# Nanobody mutations at the interface with a sugar ABC transporter substrate-binding protein

The target was a bacterial sugar ABC transporter substrate-binding protein.

Target sequence: MTRMRGLWALLAMCVLGLQAAHAQQASYIVKPGDTLEISVWKEPDLQRQVLVRPDGAFSFPLVGEVDARGKTIADLNKLVAERLTKYISGAVVTVSVQEIKGNKIFVLGQVNRPGEFIVNPSVNIMQALSMAGGMTPFAATNDIIVLRGQGEKQTAMAFRYPEVVRGKRLETNIELIAGDIVVVP

Starting nanobody, numbered sequentially along the chain: EVQLLESGGGLVQPGGSLRLSCAASGFTFDDYFSSWVRQAPGKGPEWVSGIQYDGSNKYYARSVKGRFTISRDNSKNTLYLQMNSLRAEDTAVYYCARLPLDKGTFSAGNFIGYRGQGTLVTVSS

Predicted complex (target, then binder):
């Protein structure tokens, strides 16, 4: 009985750890230019839209200035609720994204419409190429790269278009995140 | 402030060679993927070549693959482009580029404007 309980506890910790890590990687991180709606249950005077300013912050009644840089919607929900506890016992806060403008990707090189694209929801590489009007006849479709990085190393990840369109290496058709650059040589 | 200074351009005959250099300053050069972009007269910018921050991988446009070699020396904050077997269609202003994401402007048909004034390469008889 004691040995079986120890094994079950270890298995449960492994499962919880994997699920938490996976969910954390999928969470949306708020960007400057986003418009958020914040509401407090049974408090109609505390329902409003806020703009995440270029400095990464927004203002909300009673709470004051909130730094949204690097935070998820869940992080902001928790932060606003915690600060509101001084004024409203048991405050129930909902933070939602009304408008996403900080979610920019870039497509450049041998595409018909190179430029920056604001995406909602997120797009993968194939969708980004389609948004850029497809590739020109001169594109080196086997040498496409995605540049990723924000303040650390900016690295290139390969994308082999001919393989992906044949249903191979589909895992390389990654979802793009804000700041990604698709380069079509 | 981020500065990129290209040099090594000039007039060369078809089949000839040139080596371009780009001196980088004002940022941590070895944190970034670095690129060469060129713009021929009357045409939009063309991405030519790129290199990983540590030099581990090198990438080339189809038009230059096999003729051009990109390299970097992170101890000197310098990017290089060795251009061999030059053709008339290689005539352009060549720019060293770090592709900015959060504060630069990038519009359709424009890869340049981030850094450098470029160096002119003319391939002519």
């Amino acid at each position: 009985m004691t040995r079986m309980r120890g094994l079950w506890a270890l298995l449960a910790m492994c499962v919880l750890g994997l699920q938490a890590a996976h969910a954390q990687q999928a969470s949306y991180i708020v960007k400057p230019g986003d418009t958020l709606e914040i509401s407090v249950w049974k408090e109609p005077d505390l329902q409003r839209q806020v703009l995440v300013r270029p400095d990464g912050a927004f203002s909300f009644p009673l709470v004051g200035e909130v730094d949204a840089r690097g935070k998820t919607i869940a992080d902001l929900n928790k932060l606003v609720a915690e600060r509101l506890t001084k004024y409203i016992s048991g405050a129930v806060v909902t933070v939602s994204v009304q408008e996403i403008k900080g979610n920019k990707i870039f497509v450049l090189g041998q595409v018909n419409r190179p430029g920056e694209f604001i995406v909602n929801p997120s797009v993968n590489i194939m969708q980004a190429l389609s948004m850029a009007g497809g590739m020109t006849p001169f594109a080196a479709t086997n040498d496409i790269i995605v540049l990723r990085g924000q303040g650390e190393k900016q690295t290139a990840m390969a994308f082999r278009y001919p393989e992906v369109v044949r249903g191979k290496r589909l895992e390389t058709n990654i979802e793009l995140i804000a700041g990604d650059i698709v380069v079509v040589p | 402030e981020v500065q990129l200074l290209e040099s090594g351009g000039g007039l060369v005959q078809p089949g000839g060679s040139l080596r371009l250099s780009c001196a980088a300053s004002g940022f941590t050069f070895d944190d970034y993927f670095s690129s060469w972009v060129r713009q021929a007269p009357g045409k939009g910018p063309e991405w030519v070549s790129g290199i990983q921050y540590d030099g581990s991988n090198k990438y080339y446009a189809r038009s230059v693959k096999g003729r051009f070699t990109i390299s970097r020396d992170n101890s000197k904050n310098t990017l290089y482009l060795q251009m061999n077997s030059l053709r008339a269609e290689d005539t352009a202003v060549y720019y060293c580029a770090r592709l900015p994401l959060d504060k630069g402007t990038f519009s359709a048909g424009n890869f340049i404007g981030y850094r450098g004034q470029g160096t002119l390469v003319t391939v002519s008889s």

All structures were predicted, and every effect on binding was inferred from their computed interface scores rather than measured.

## The three CDR loops

The first mutant carried F33→Q in the nanobody's CDR1, and it underperformed the starting design in silico. An aromatic ring had given way to a polar amide, but neither design could be placed reliably on the target, so no contact explained the result. The start remained the running best.

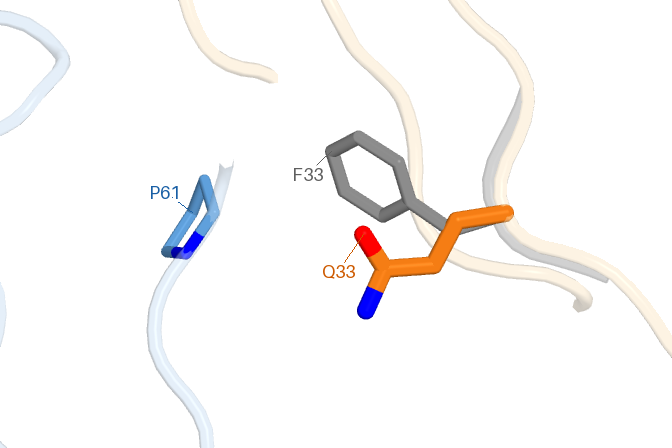
F33→Q near target P61, with the old binder laid onto the new pose, the old side chain in gray, the new one in orange and the target in blue. The close-ups each come from a single predicted structure, whose polar contacts are dashed; the text goes by what most predictions agree on, which may be fewer bonds.

Combining F33→E in CDR1, Y53→W in CDR2 and L101→Y in CDR3 was expected to reduce affinity. These mutations added a negative charge and enlarged two side chains. The binding mode stayed uncertain, and their effects could not be separated.

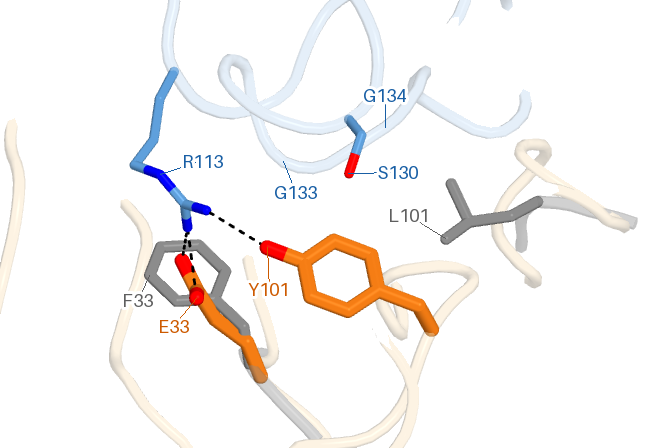
F33→E and L101→Y with target R113, S130, G133 and G134, the old binder laid onto the new pose.

With Y32→R in CDR1, the nanobody was inferior to the start by the score. A flexible, positively charged side chain replaced the phenol ring, but there was no dependable model of what either touched.

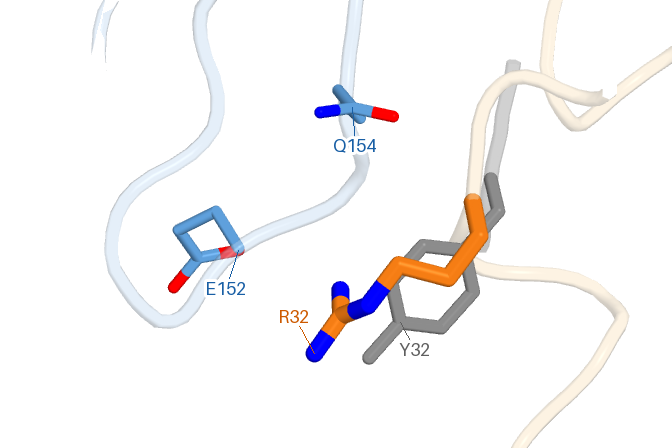
Y32→R beside target E152 and Q154.

The CDR3 mutation L99→I was expected to give a weaker binder. It preserved size and hydrophobicity while moving the branch point closer to the backbone. With the pose still unresolved, the structural cause was unknown.

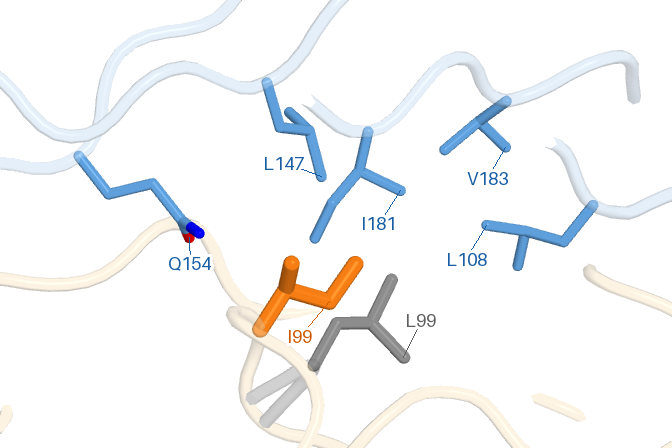
L99→I among target L108, L147, Q154, I181 and V183.

The next mutant joined Y53→F in CDR2 to P100→D and I112→Y in CDR3, and it outperformed the start in silico. A credible pose now emerged. Nanobody F53 lay against target K153 and T155, nanobody Y112 met target F106, and nanobody D100 just grazed target I181.

Removing the hydroxyl at position 53 may have suited the nonpolar portions of lysine and threonine, while replacing proline may have freed the CDR3 backbone. No single mutation could be credited, however, and all three were carried forward in the new running best.

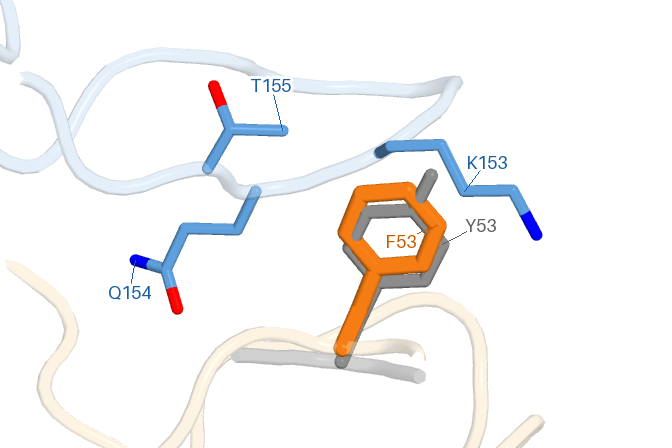
Y53→F beside target K153, Q154 and T155.

## CDR1 positions 31 to 33

Adding D31→Y in CDR1 was expected to enhance affinity, and this mutant became the running best. Nanobody D31 had rested against target K153 and formed a salt bridge with it. Y31 gave up the charge pair but retained both the packing and a main-chain hydrogen bond with the backbone of target Q154. A backbone hydrogen bond from nanobody D30 to target K153 also disappeared.

The contacts alone did not explain the gain. One possibility was that a broad ring covered the lysine's methylene groups well enough to outweigh a salt bridge, which often contributes little when exposed to water.

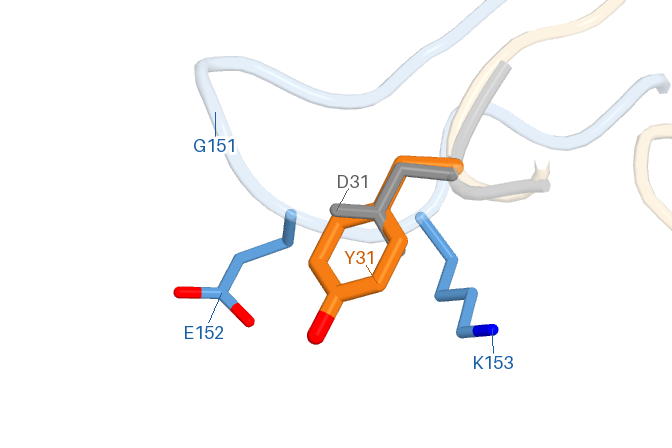
D31→Y beside target G151, E152 and K153.

At the neighboring position, Y32→I was far inferior to the running best by the score. The tyrosine had leaned on target Q154, whereas the mutant had no trustworthy placement. A flat ring can lie along a glutamine side chain, an arrangement that the shorter, β-branched isoleucine perhaps could not reproduce.

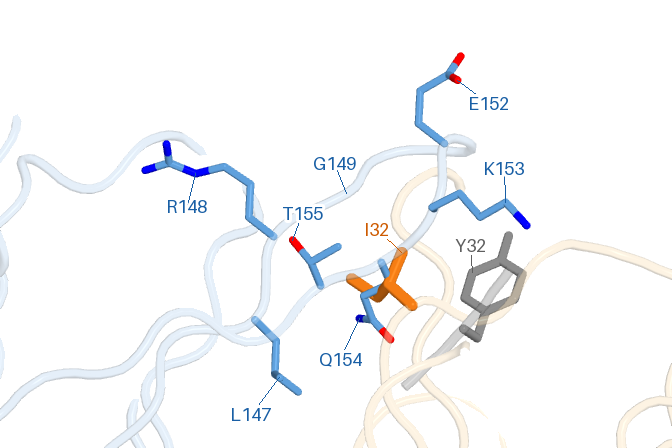
Y32→I laid onto the earlier design's pose, with target residues including L147, E152, K153 and Q154.

The CDR1 mutant F33→I was expected to be a much weaker binder. Nanobody F33 had nestled among target I145, L147, Q154 and A156 and made a backbone hydrogen bond to Q154. With isoleucine, the complex could no longer be modelled with confidence. This largely nonpolar patch appeared to need more than hydrophobicity alone.

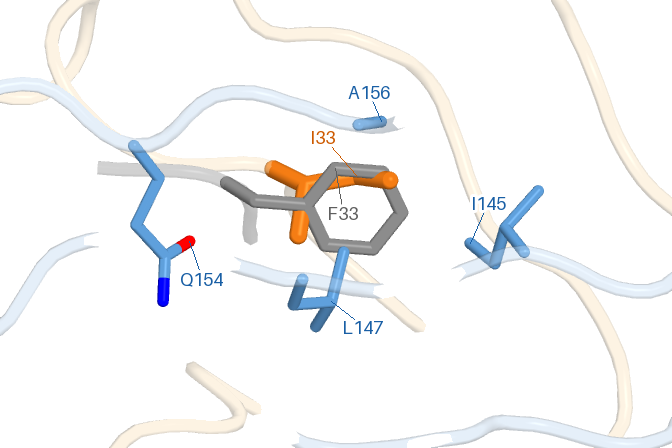
F33→I among target I145, L147, Q154 and A156.

Back at position 32, Y32→L underperformed by a wide margin in silico. The pose in which tyrosine met target Q154 again became uncertain. Because leucine is not β-branched, loss of the tyrosine ring offered a better shared explanation for the two aliphatic substitutions than branching did.

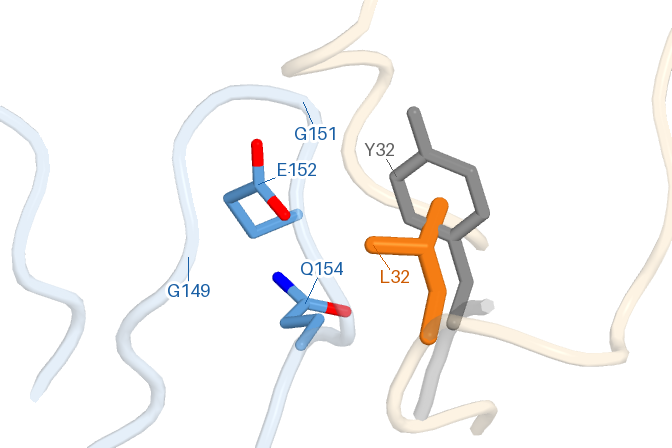
Y32→L laid onto the earlier design's pose, with target G149, G151, E152 and Q154.

The corresponding mutation F33→L was expected to reduce affinity sharply. No reliable pose showed leucine taking over the ring's contacts with target I145, L147, Q154 and A156. Together with the isoleucine, glutamine and glutamate mutants, this suggested a preference for the size and flat face of phenylalanine. Both Y32 and F33 were retained.

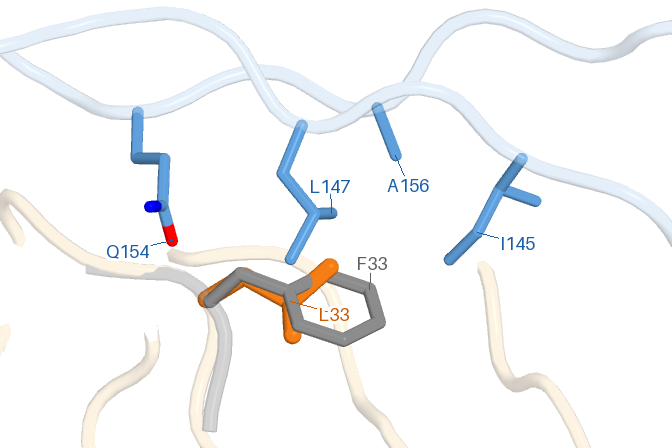
F33→L among target I145, L147, Q154 and A156.

## CDR3 positions 100 and 112

In CDR3, Y112→N gave a design that was greatly inferior by the score. In the running best, nanobody Y112 now lay against target L108, but the asparagine mutant lacked a well-defined binding mode. A small polar amide was probably a poor partner for the hydrophobic surface around target F106 and L108.

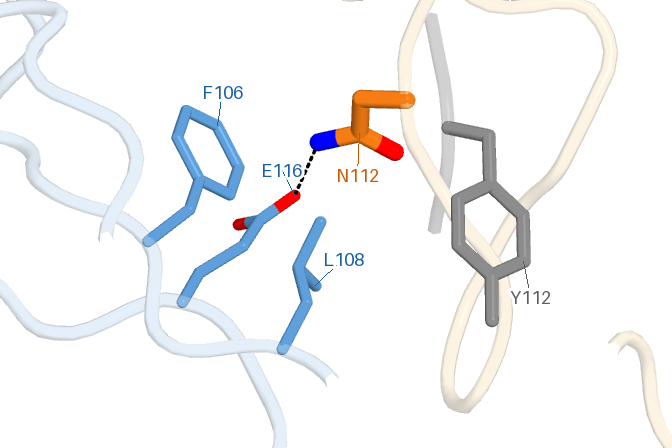
Y112→N near target F106, L108 and E116.

The charge reversal D100→K, also in CDR3, was expected to make a far weaker binder. Nanobody D100 had made only glancing contact with target I181, yet the lysine mutant could not be positioned reliably. So slight a contact did not account for the loss. An effect on loop shape or local electrostatics was plausible but unproven.

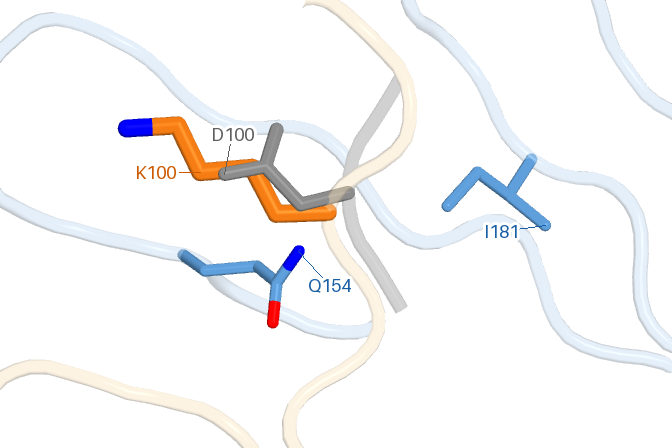
D100→K near target Q154 and I181.

The mutation Y112→I restored the starting residue at that CDR3 position, and it strongly outperformed the running best in silico. Where tyrosine had contacted target L108, isoleucine settled against target F106. Elsewhere, nanobody L101 gained a contact with target I181, while framework residue R62 lost one with target A140.

A compact hydrophobic side chain may have let CDR3 fit more closely against the target's strands. The result also suggested that the earlier triple mutant owed its gain to Y53→F, P100→D or both, although position 31 had changed in the meantime. The I112 mutant became the running best.

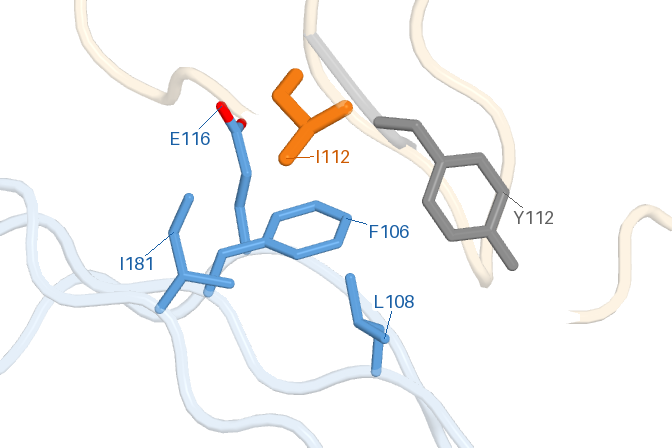
Y112→I with target F106, L108, E116 and I181.

## Positions across the binding face

A mutant combining Q52→F in CDR2 with L99→Y and F111→Y in CDR3 was expected to reduce affinity greatly. Nanobody Q52 had contacted target T155 and A156 and hydrogen-bonded to the A156 backbone. Nanobody L99 had sat against target L108 and L147, with a backbone hydrogen bond to target Q154, while nanobody F111 only brushed target F106.

The mutant's orientation was uncertain. Phenylalanine could not supply glutamine's side-chain hydrogen bond, and tyrosine might have crowded position 99, but neither explanation was tested alone.

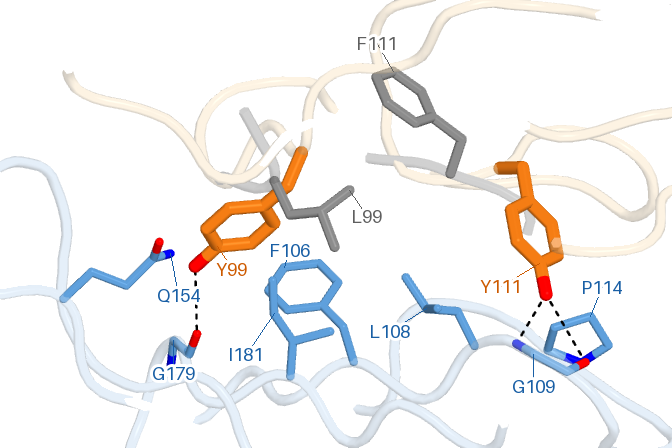
L99→Y and F111→Y with target residues including F106, L108, P114 and Q154.

Introduced together, Y32→R in CDR1 and D100→F and F111→Y in CDR3 underperformed severely in silico. The replaced residues had provided packing against target Q154 and marginal contacts with target I181 and F106, respectively, and no convincing pose remained without them. Positions 32 and 100 had each been sensitive to single mutations, so either could have contributed, as could position 111.

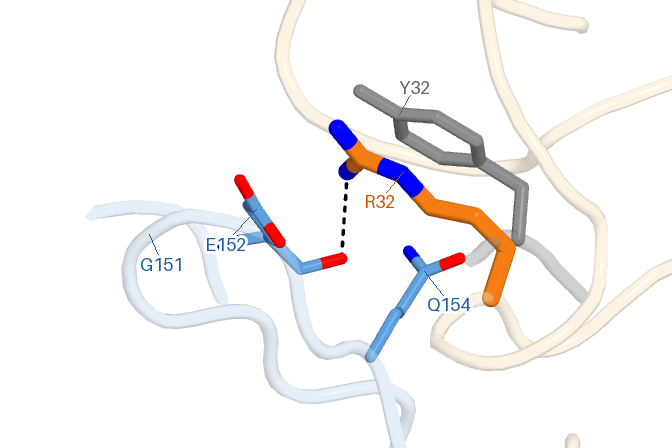
Y32→R near target G151, E152 and Q154.

The combination of Y31→Q and Y32→T in CDR1 with Y59→W in CDR2 was far inferior by the score. Nanobody Q31 preserved the contact with target K153 and the main-chain hydrogen bond with target Q154, but nanobody T32 only skimmed target E152 and Q154. Nanobody W59 kept the tyrosine's contacts with target I145 and A156 and also reached target D143.

The pose shifted, however. Nanobody F33 lost its backbone hydrogen bond to target Q154, and nanobody L99 and L101 parted from target L108 and K104, respectively. The added contact seemed insufficient to offset these wider losses, which could not be assigned to one mutation.

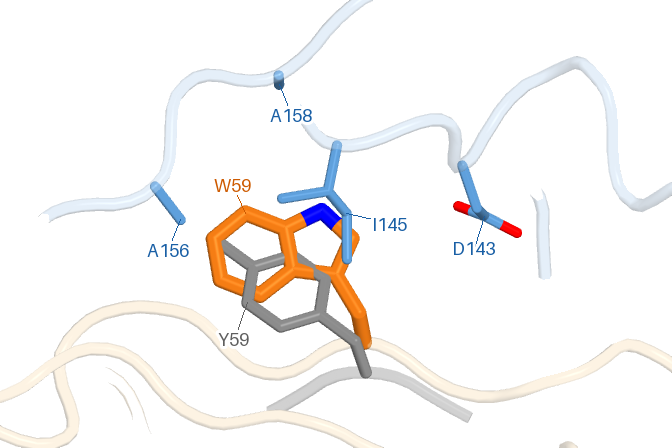
Y59→W with target D143, I145, A156 and A158.

With Q52→F in CDR2 and L101→I and F111→P in CDR3, the nanobody was expected to be a much weaker binder. Its L101 had touched target K104, I105, F106, G179 and I181, its Q52 had bonded to the target A156 backbone, and its F111 had lain at the edge of target F106. The mutant yielded no dependable complex. A missing hydrogen bond, altered branching or proline's restriction of the backbone could each have been responsible, and the running best was unchanged.

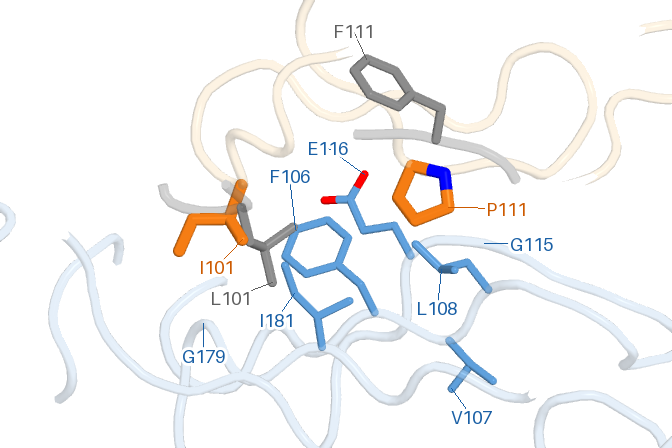
L101→I and F111→P with target residues including F106, L108, G179 and I181.

## The complete interface

The best design overall was the Y112→I mutant, which differed from the start by D31→Y, Y53→F and P100→D. It was far superior to the start by the score, and its interface was predicted with confidence.

Final sequence: EVQLLESGGGLVQPGGSLRLSCAASGFTFDYYFSSWVRQAPGKGPEWVSGIQFDGSNKYYARSVKGRFTISRDNSKNTLYLQMNSLRAEDTAVYYCARLDLDKGTFSAGNFIGYRGQGTLVTVSS

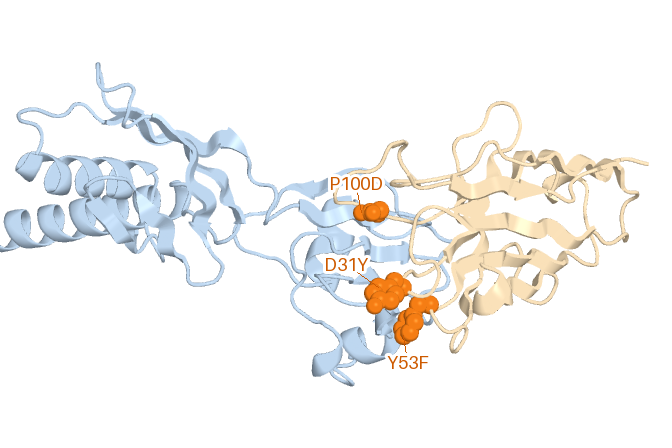
The whole final complex, with the target in pale blue, the nanobody in pale orange and the side chains that differ from the start as orange spheres.

The predictions favored aromatic side chains around target K153 to A156. Nanobody Y31 and F53 met target K153, Y32 met target Q154, and F33 covered the patch containing target I145, L147 and A156. Main-chain hydrogen bonds to target Q154 accompanied this packing, along with the amide of nanobody Q52 and the ring of Y59 at target A156.

On the surface formed by target F106, L108 and I181, the models favored aliphatic CDR3 residues: leucine at 99 and 101, and isoleucine at 112. Aspartate was preferred to lysine at 100 despite making little contact. Further support, untested by mutation, came from nanobody W47 against target L108, V183 and P185, hydrogen bonds from nanobody R62 and N110 to the target backbone, and a salt bridge between nanobody K65 and target D143.

The predictions argued against nonaromatic replacements at nanobody positions 32 and 33, lysine at 100, and asparagine or tyrosine at 112. They also disfavored added bulk at 52, 59 and 99, although that evidence came only from combined mutations.